# Nanobody substitutions against a YlbF family regulator

The target is a YlbF family regulator from Methanothermobacter.

Target sequence: MVIDPRFYKEQVEELGIEGIEIDPSSEEEALRILREVEDAIRNLKRIRYNLHMDMRLIRREYLEKMRDPDIRGDVKRRRALMDERDNLLGPYEGVDRIIDTLLEQLEEASIFLREYAGLEIASTEEW

Starting nanobody, numbered sequentially: EVQLVESGGGLVQPGGSLTLSCAASGSISSSDVMAWYRQAPGKKRELVAGIVGGMVLKYMDSVKGRFTISRDNAKNSVYLQMNSLRAEDTAVYYCAARSALRKSFPYWGQGTLVTVSS

This is the structural model for those sequences.
Amino acid sequence: MVIDPRFYKEQVEELGIEGIEIDPSSEEEALRILREVEDAIRNLKRIRYNLHMDMRLIRREYLEKMRDPDIRGDVKRRRALMDERDNLLGPYEGVDRIIDTLLEQLEEASIFLREYAGLEIASTEEW
Amino acid sequence: EVQLVESGGGLVQPGGSLTLSCAASGSISSSDVMAWYRQAPGKKRELVAGIVGGMVLKYMDSVKGRFTISRDNAKNSVYLQMNSLRAEDTAVYYCAARSALRKSFPYWGQGTLVTVSS
């Protein structure tokens, strides 16, 4: 049994990533915020892993349905099953795209924070 | 390719407010870094504020608490709300953008002039 994709979206929203304020005032604050950013990354990856597992279960279920001899020989039935599968997967794919976008944003924030805290040599003139 | 167009500059009295807007067109995403820079006559260009997605990365120390950067990803726009304006805020303000993987800003607007004077 797979989890409703709305539950995954709620888990992502509960991380409060868009509410994270970077703008550190000190190296100590930058390190503290960096830990929050790293936590958010770990939690997103965990959610994504579980989301992908459910998507794989859906795909496997529909592959088995399409192996039925009565279905394999029927173009209309095969197309109907593929459409049904795709409709089920669509919401999961939507959450997956949201997670990927947030991970990219958090990586930029982590790079900024490491440079600010002196963990990496600042190499760009724009900051 | 990204094009940036600033608007909202003008003449304002000390203590006044302005909102700058930057409309972005082309291939820009919420994962791209957007920033406001300013350049006063005879001075080097300096970062005012930077943002990625909805996360503010940095404010210049002298504008903290007075300026607010924000972003509307649906409109491909970034804003700078400037309050409690001072004469030293007089400058040409530029919108800049870069992709997440780059270290420098290849895309710049033409700028909008803000003059704070009595």

All structures and binding effects here are computed, and confirming them would take experiments.

## Mutant 1

Problem: The starting nanobody is the first reference. Its Gly53, in CDR2, grazes target Gln105. Does changing glycine 53 to serine give a binder at least as good?

Solution: No, predicted binding falls far short. No reliable complex emerges, which suggests there is little room for a side chain here.

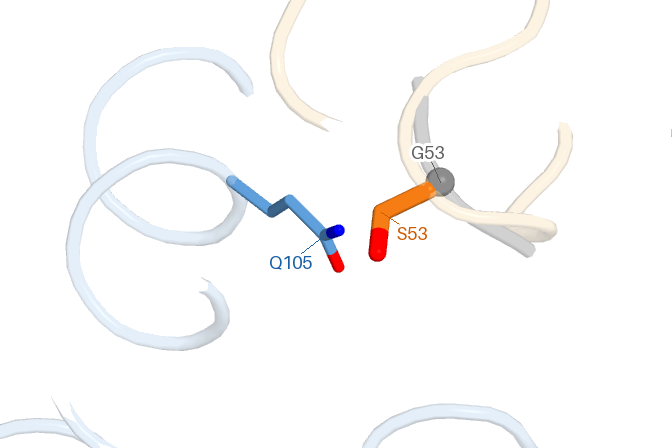
Glycine 53 to serine is overlaid on the earlier pose beside target Gln105, with the old residue gray, the new orange and the target blue. Only one of the repeated predictions is pictured each time, with dashes for its possible hydrogen bonds; the description keeps to bonds found in a majority of the models.

## Mutant 2

Problem: True or false: changing the binder's glycine 53 to alanine, again beside target Gln105, weakens binding.

Solution: True, predicted binding becomes much weaker, with no dependable pose. Even a methyl group may crowd the site, or the loop may need backbone angles that favor glycine.

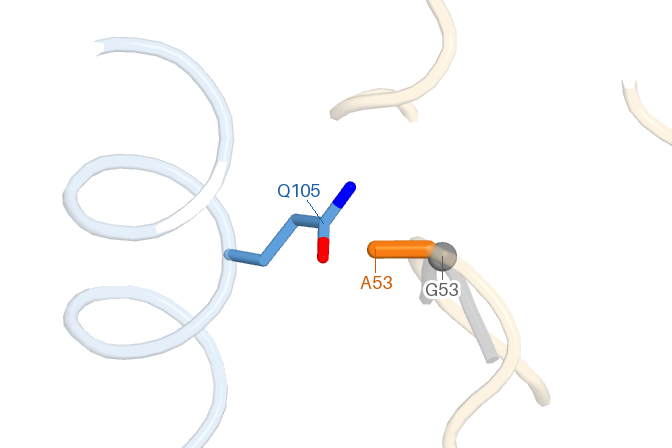
Glycine 53 to alanine is overlaid on the earlier pose beside target Gln105.

## Mutant 3

Problem: Met55 in CDR2 rests against target Gln105 and Leu106. What is the expected effect of methionine 55 to phenylalanine?

Solution: It is expected to diminish binding greatly. The mutant's placement is uncertain, perhaps because a rigid ring cannot follow a surface that flexible methionine fits.

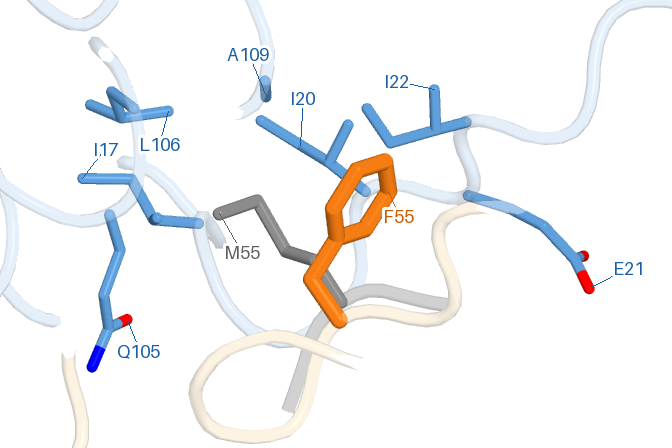
Methionine 55 to phenylalanine is overlaid on the earlier pose near target Ile22, Gln105 and Leu106.

## Mutant 4

Problem: Ala100 in CDR3 only just reaches target Glu108. Does the alanine 100 to histidine mutant bind less well than the reference?

Solution: No, it is predicted to bind better and becomes the reference. The histidine lies against target Glu104, Glu107 and Glu108 and hydrogen-bonds to Glu108. Its polar ring probably suits this acidic stretch of helix, covering more surface and offering a hydrogen-bond donor.

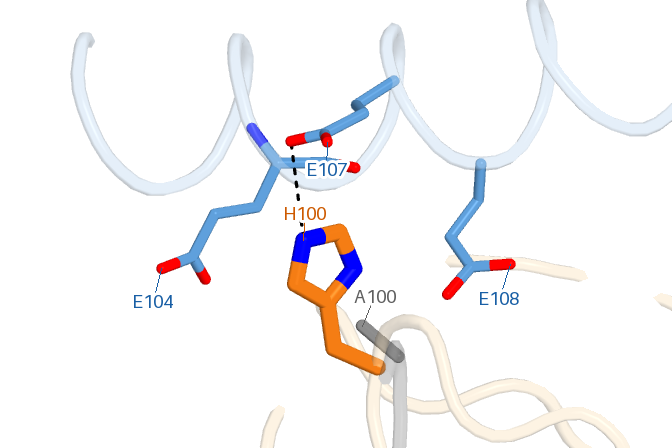
Alanine 100 to histidine is shown with target Glu104, Glu107 and Glu108.

## Mutant 5

Problem: Binder Gly53 still brushes target Gln105. Glycine 53 to asparagine: keep or toss?

Solution: Toss; predicted binding worsens sharply, with no convincing pose. Asparagine tolerates some of glycine's unusual backbone angles yet fails as serine and alanine do, so a lack of space seems plausible.

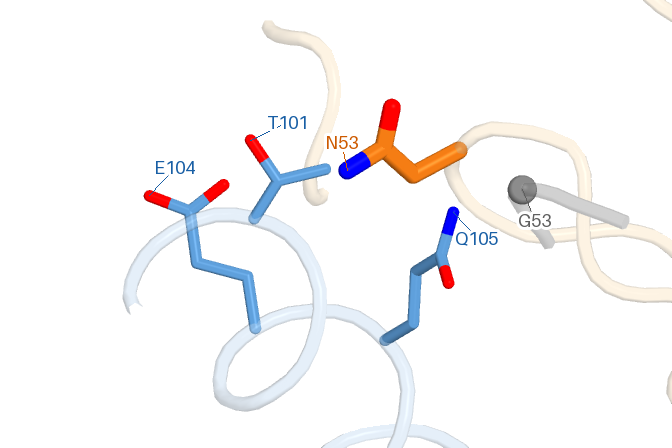
Glycine 53 to asparagine is shown with target Thr101, Glu104 and Gln105.

## Mutant 6

Problem: Lys58 in CDR2 leans on target Phe112. Does lysine 58 to asparagine at least match the reference?

Solution: Yes, it roughly matches in predicted binding, but is not carried forward. Asparagine keeps the contact with target Phe112, so the charge appears dispensable. Binder Ser31 loses its hydrogen bond to the backbone of target Thr101, and binder Val33 its contact with target Trp127, at little apparent cost.

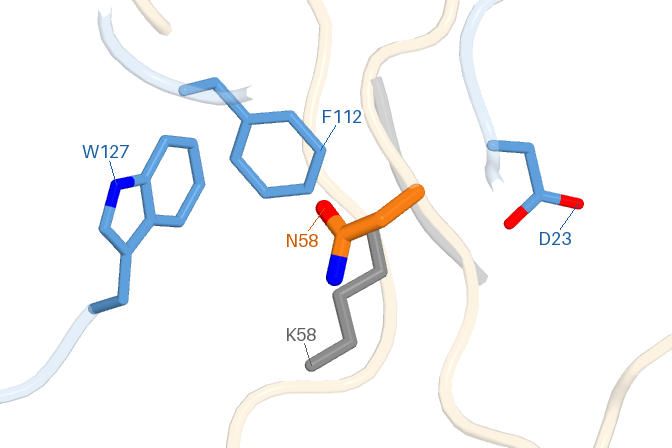
Lysine 58 to asparagine is shown with target Asp23, Phe112 and Trp127.

## Mutant 7

Problem: Lys103 in CDR3 lies against target Ser123. True or false: lysine 103 to methionine makes a weaker binder.

Solution: True, it is predicted to be far weaker, and no trustworthy pose results. Methionine is similarly long but uncharged, so positive charge may matter near this acidic end of the target. The contact with target Ser123 alone does not explain the drop.

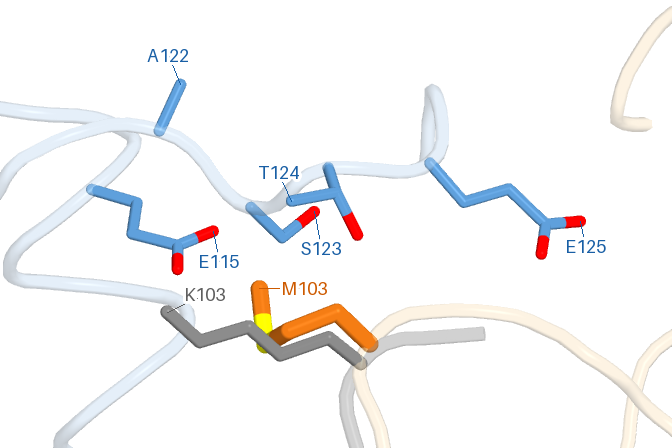
Lysine 103 to methionine is overlaid on the earlier pose near target Glu115, Ser123 and Glu125.

## Mutant 8

Problem: Gly54 in CDR2 makes only glancing contact with target Gln105. What should glycine 54 to arginine do to binding?

Solution: It is expected to enhance binding, and this mutant becomes the reference. The arginine settles against target Glu18 in a salt bridge, while binder Lys103 gains a backbone-to-backbone hydrogen bond with target Glu125. The long, positive side chain probably helps by reaching an acid that glycine cannot.

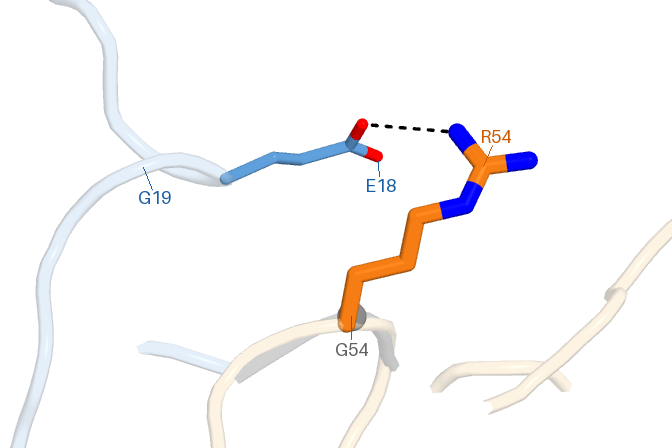
Glycine 54 to arginine is shown with target Glu18 and Gly19.

## Mutant 9

Problem: Val33 in CDR1 nestles against target Glu108 and Trp127. Does the valine 33 to phenylalanine mutant bind less well?

Solution: Yes, it is predicted to bind far less well. No clear bound arrangement emerges, and the ring is probably too large for the space valine fills.

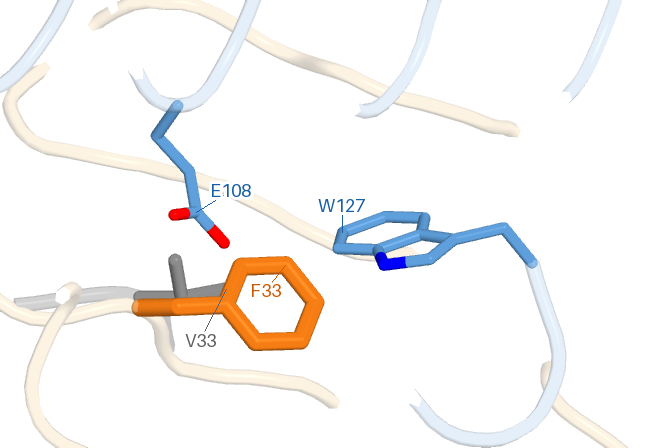
Valine 33 to phenylalanine is shown with target Glu108 and Trp127.

## Mutant 10

Problem: The reference retains Val33 against target Glu108 and Trp127. Valine 33 to tryptophan: keep or toss?

Solution: Toss; modelled binding worsens greatly. Tryptophan touches target Glu108, Phe112 and Trp127 and hydrogen-bonds to Glu108. Binder Lys58 also gains a salt bridge to target Asp23, and binder Lys64 a hydrogen bond to target Ser25. However, binder Ser30 and Ser31 lose their hydrogen bonds to target Gln105 and Thr101, respectively. The bulk seems to dislodge CDR1, outweighing the gains.

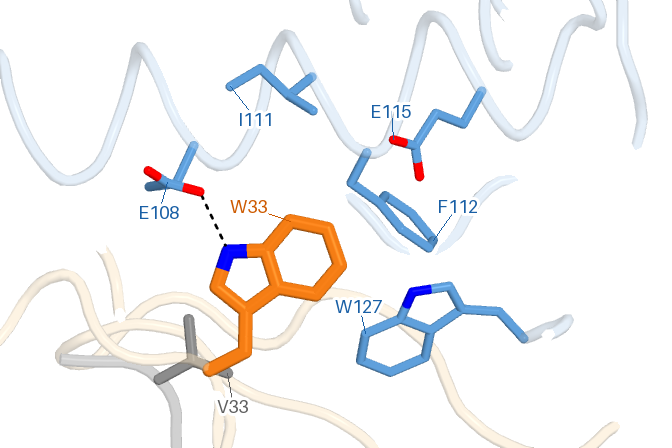
Valine 33 to tryptophan is shown with target Glu108, Phe112 and Trp127.

## Mutant 11

Problem: Ser31 in CDR1 sits against target Glu104, hydrogen-bonding to it and to the backbone of target Thr101. Does serine 31 to glycine meet the reference's standard?

Solution: No, predicted binding falls well below it. Glycine merely skims target Glu104 and Glu108. Although binder His100 gains a hydrogen bond to target Glu107, binder Ser30, Tyr37 and Val56 lose interactions with target Gln105, Glu126 and Ile22, respectively. Removing the hydroxyl and loosening the loop may unsettle the wider interface.

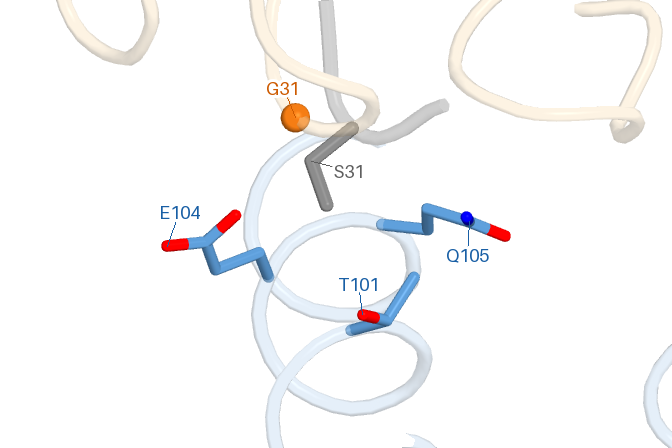
Serine 31 to glycine is shown with target Thr101, Glu104 and Gln105.

## Mutant 12

Problem: Binder Met55 now contacts target Ile22, Gln105 and Leu106. True or false: methionine 55 to glycine weakens binding.

Solution: True, computed binding is far weaker and the pose is unresolved. Removing the side chain probably leaves a largely hydrophobic patch unfilled. With phenylalanine also failing, both filling and shape seem to matter.

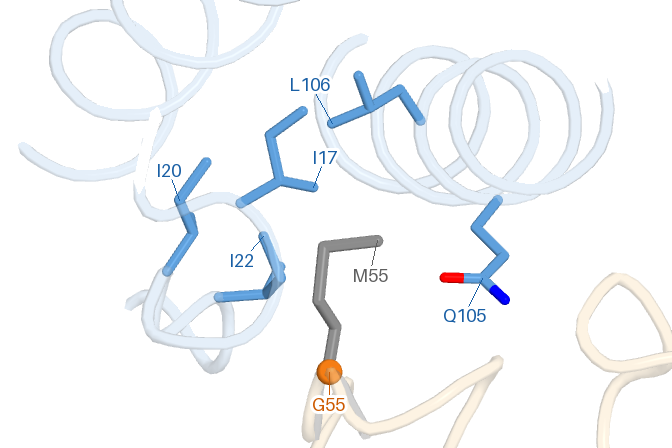
Methionine 55 to glycine is overlaid on the earlier pose near target Ile22, Gln105 and Leu106.

## Mutant 13

Problem: Ser99 in CDR3 scarcely meets target Glu108. What is the expected effect of serine 99 to glutamate?

Solution: It is expected to enhance binding, and the substitution joins the reference. Glutamate likewise hardly reaches target Glu108, and binder Lys103 loses its backbone hydrogen bond with target Glu125. The contacts do not explain the gain; an effect on the shape of CDR3 is one possibility.

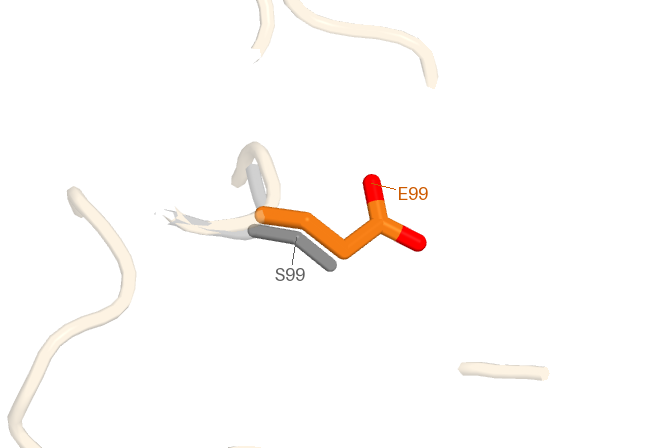
Serine 99 to glutamate is shown with no target residue close enough to draw.

## Mutant 14

Problem: Binder Met55 now rests on target Ile20, Gln105 and Leu106. Does the methionine 55 to tryptophan mutant bind less well?

Solution: Yes, it is predicted to bind much less well. Tryptophan meets target Ile22 and Phe112 instead. Binder Leu57 trades target Ile22 for Phe112, binder Val56 loses its backbone hydrogen bond with target Ile22, and binder Tyr59 stops resting against target Asp23. The ring apparently cannot fit methionine's niche and shifts CDR2.

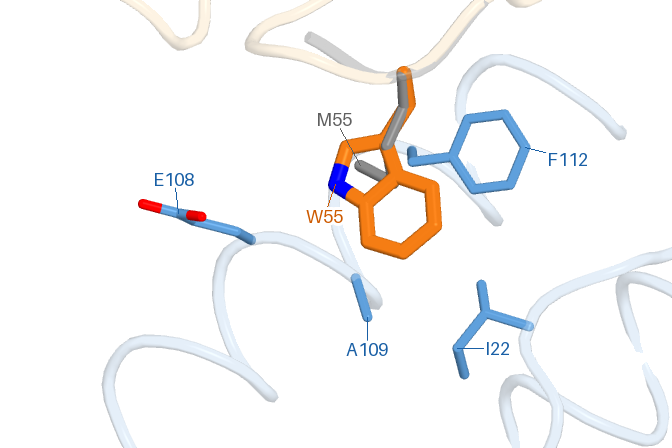
Methionine 55 to tryptophan is shown near target Ile22 and Phe112, with the old binder overlaid on the new pose.

## Mutant 15

Problem: Binder Lys103 still touches target Ser123. Is the lysine 103 to arginine mutant at least as good as the reference?

Solution: Yes, predicted binding is about equal, and the reference stays unchanged. Arginine exchanges the contact with target Ser123 for a salt bridge to target Glu115. Set beside the methionine result, this suggests that positive charge matters more than the exact partner.

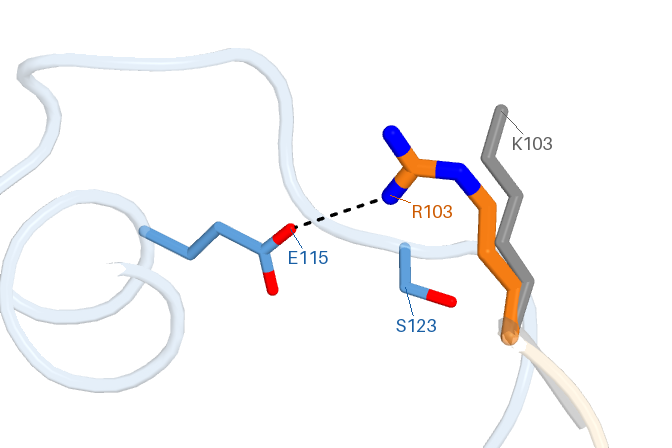
Lysine 103 to arginine is shown with target Glu115 and Ser123.

## What the predictions favor

The best design combines alanine 100 to histidine, glycine 54 to arginine and serine 99 to glutamate, and is predicted to bind far better than the starting nanobody.

Final sequence: EVQLVESGGGLVQPGGSLTLSCAASGSISSSDVMAWYRQAPGKKRELVAGIVGRMVLKYMDSVKGRFTISRDNAKNSVYLQMNSLRAEDTAVYYCAAREHLRKSFPYWGQGTLVTVSS

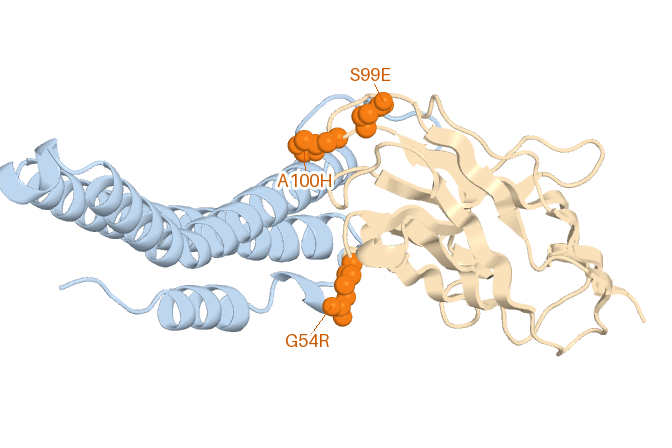
The final complex shows the target in pale blue and the binder in pale orange, with side chains that differ from the start as orange spheres.

Along the target's acidic helix, the predictions favor hydrogen-bond donors and positive charge. Binder Ser30 and Ser31 engage target Gln105 and Glu104, binder Arg98 pairs with target Glu108, and binder His100 bonds to target Glu107 and Glu108.

The backbone of binder Val56, Leu57 and Tyr59 holds the target loop at Ile22 and Asp23, aided by a salt bridge from binder Lys64. Target Trp127 is surrounded by the binder's hydrophobic Val33, Leu47, Leu57 and Phe105.

Elsewhere on the binder, the predictions favor flexible methionine at 55 and lysine or arginine at 103, while 58 accepts lysine or asparagine. Arg54 and Glu99 are favored for less certain reasons: the arginine's salt bridge is absent from the final model, and the glutamate adds no contact. The substitutions to avoid are those that add a side chain at 53, put large rings at 33 or 55, reduce 31 or 55 to glycine, or remove the charge at 103.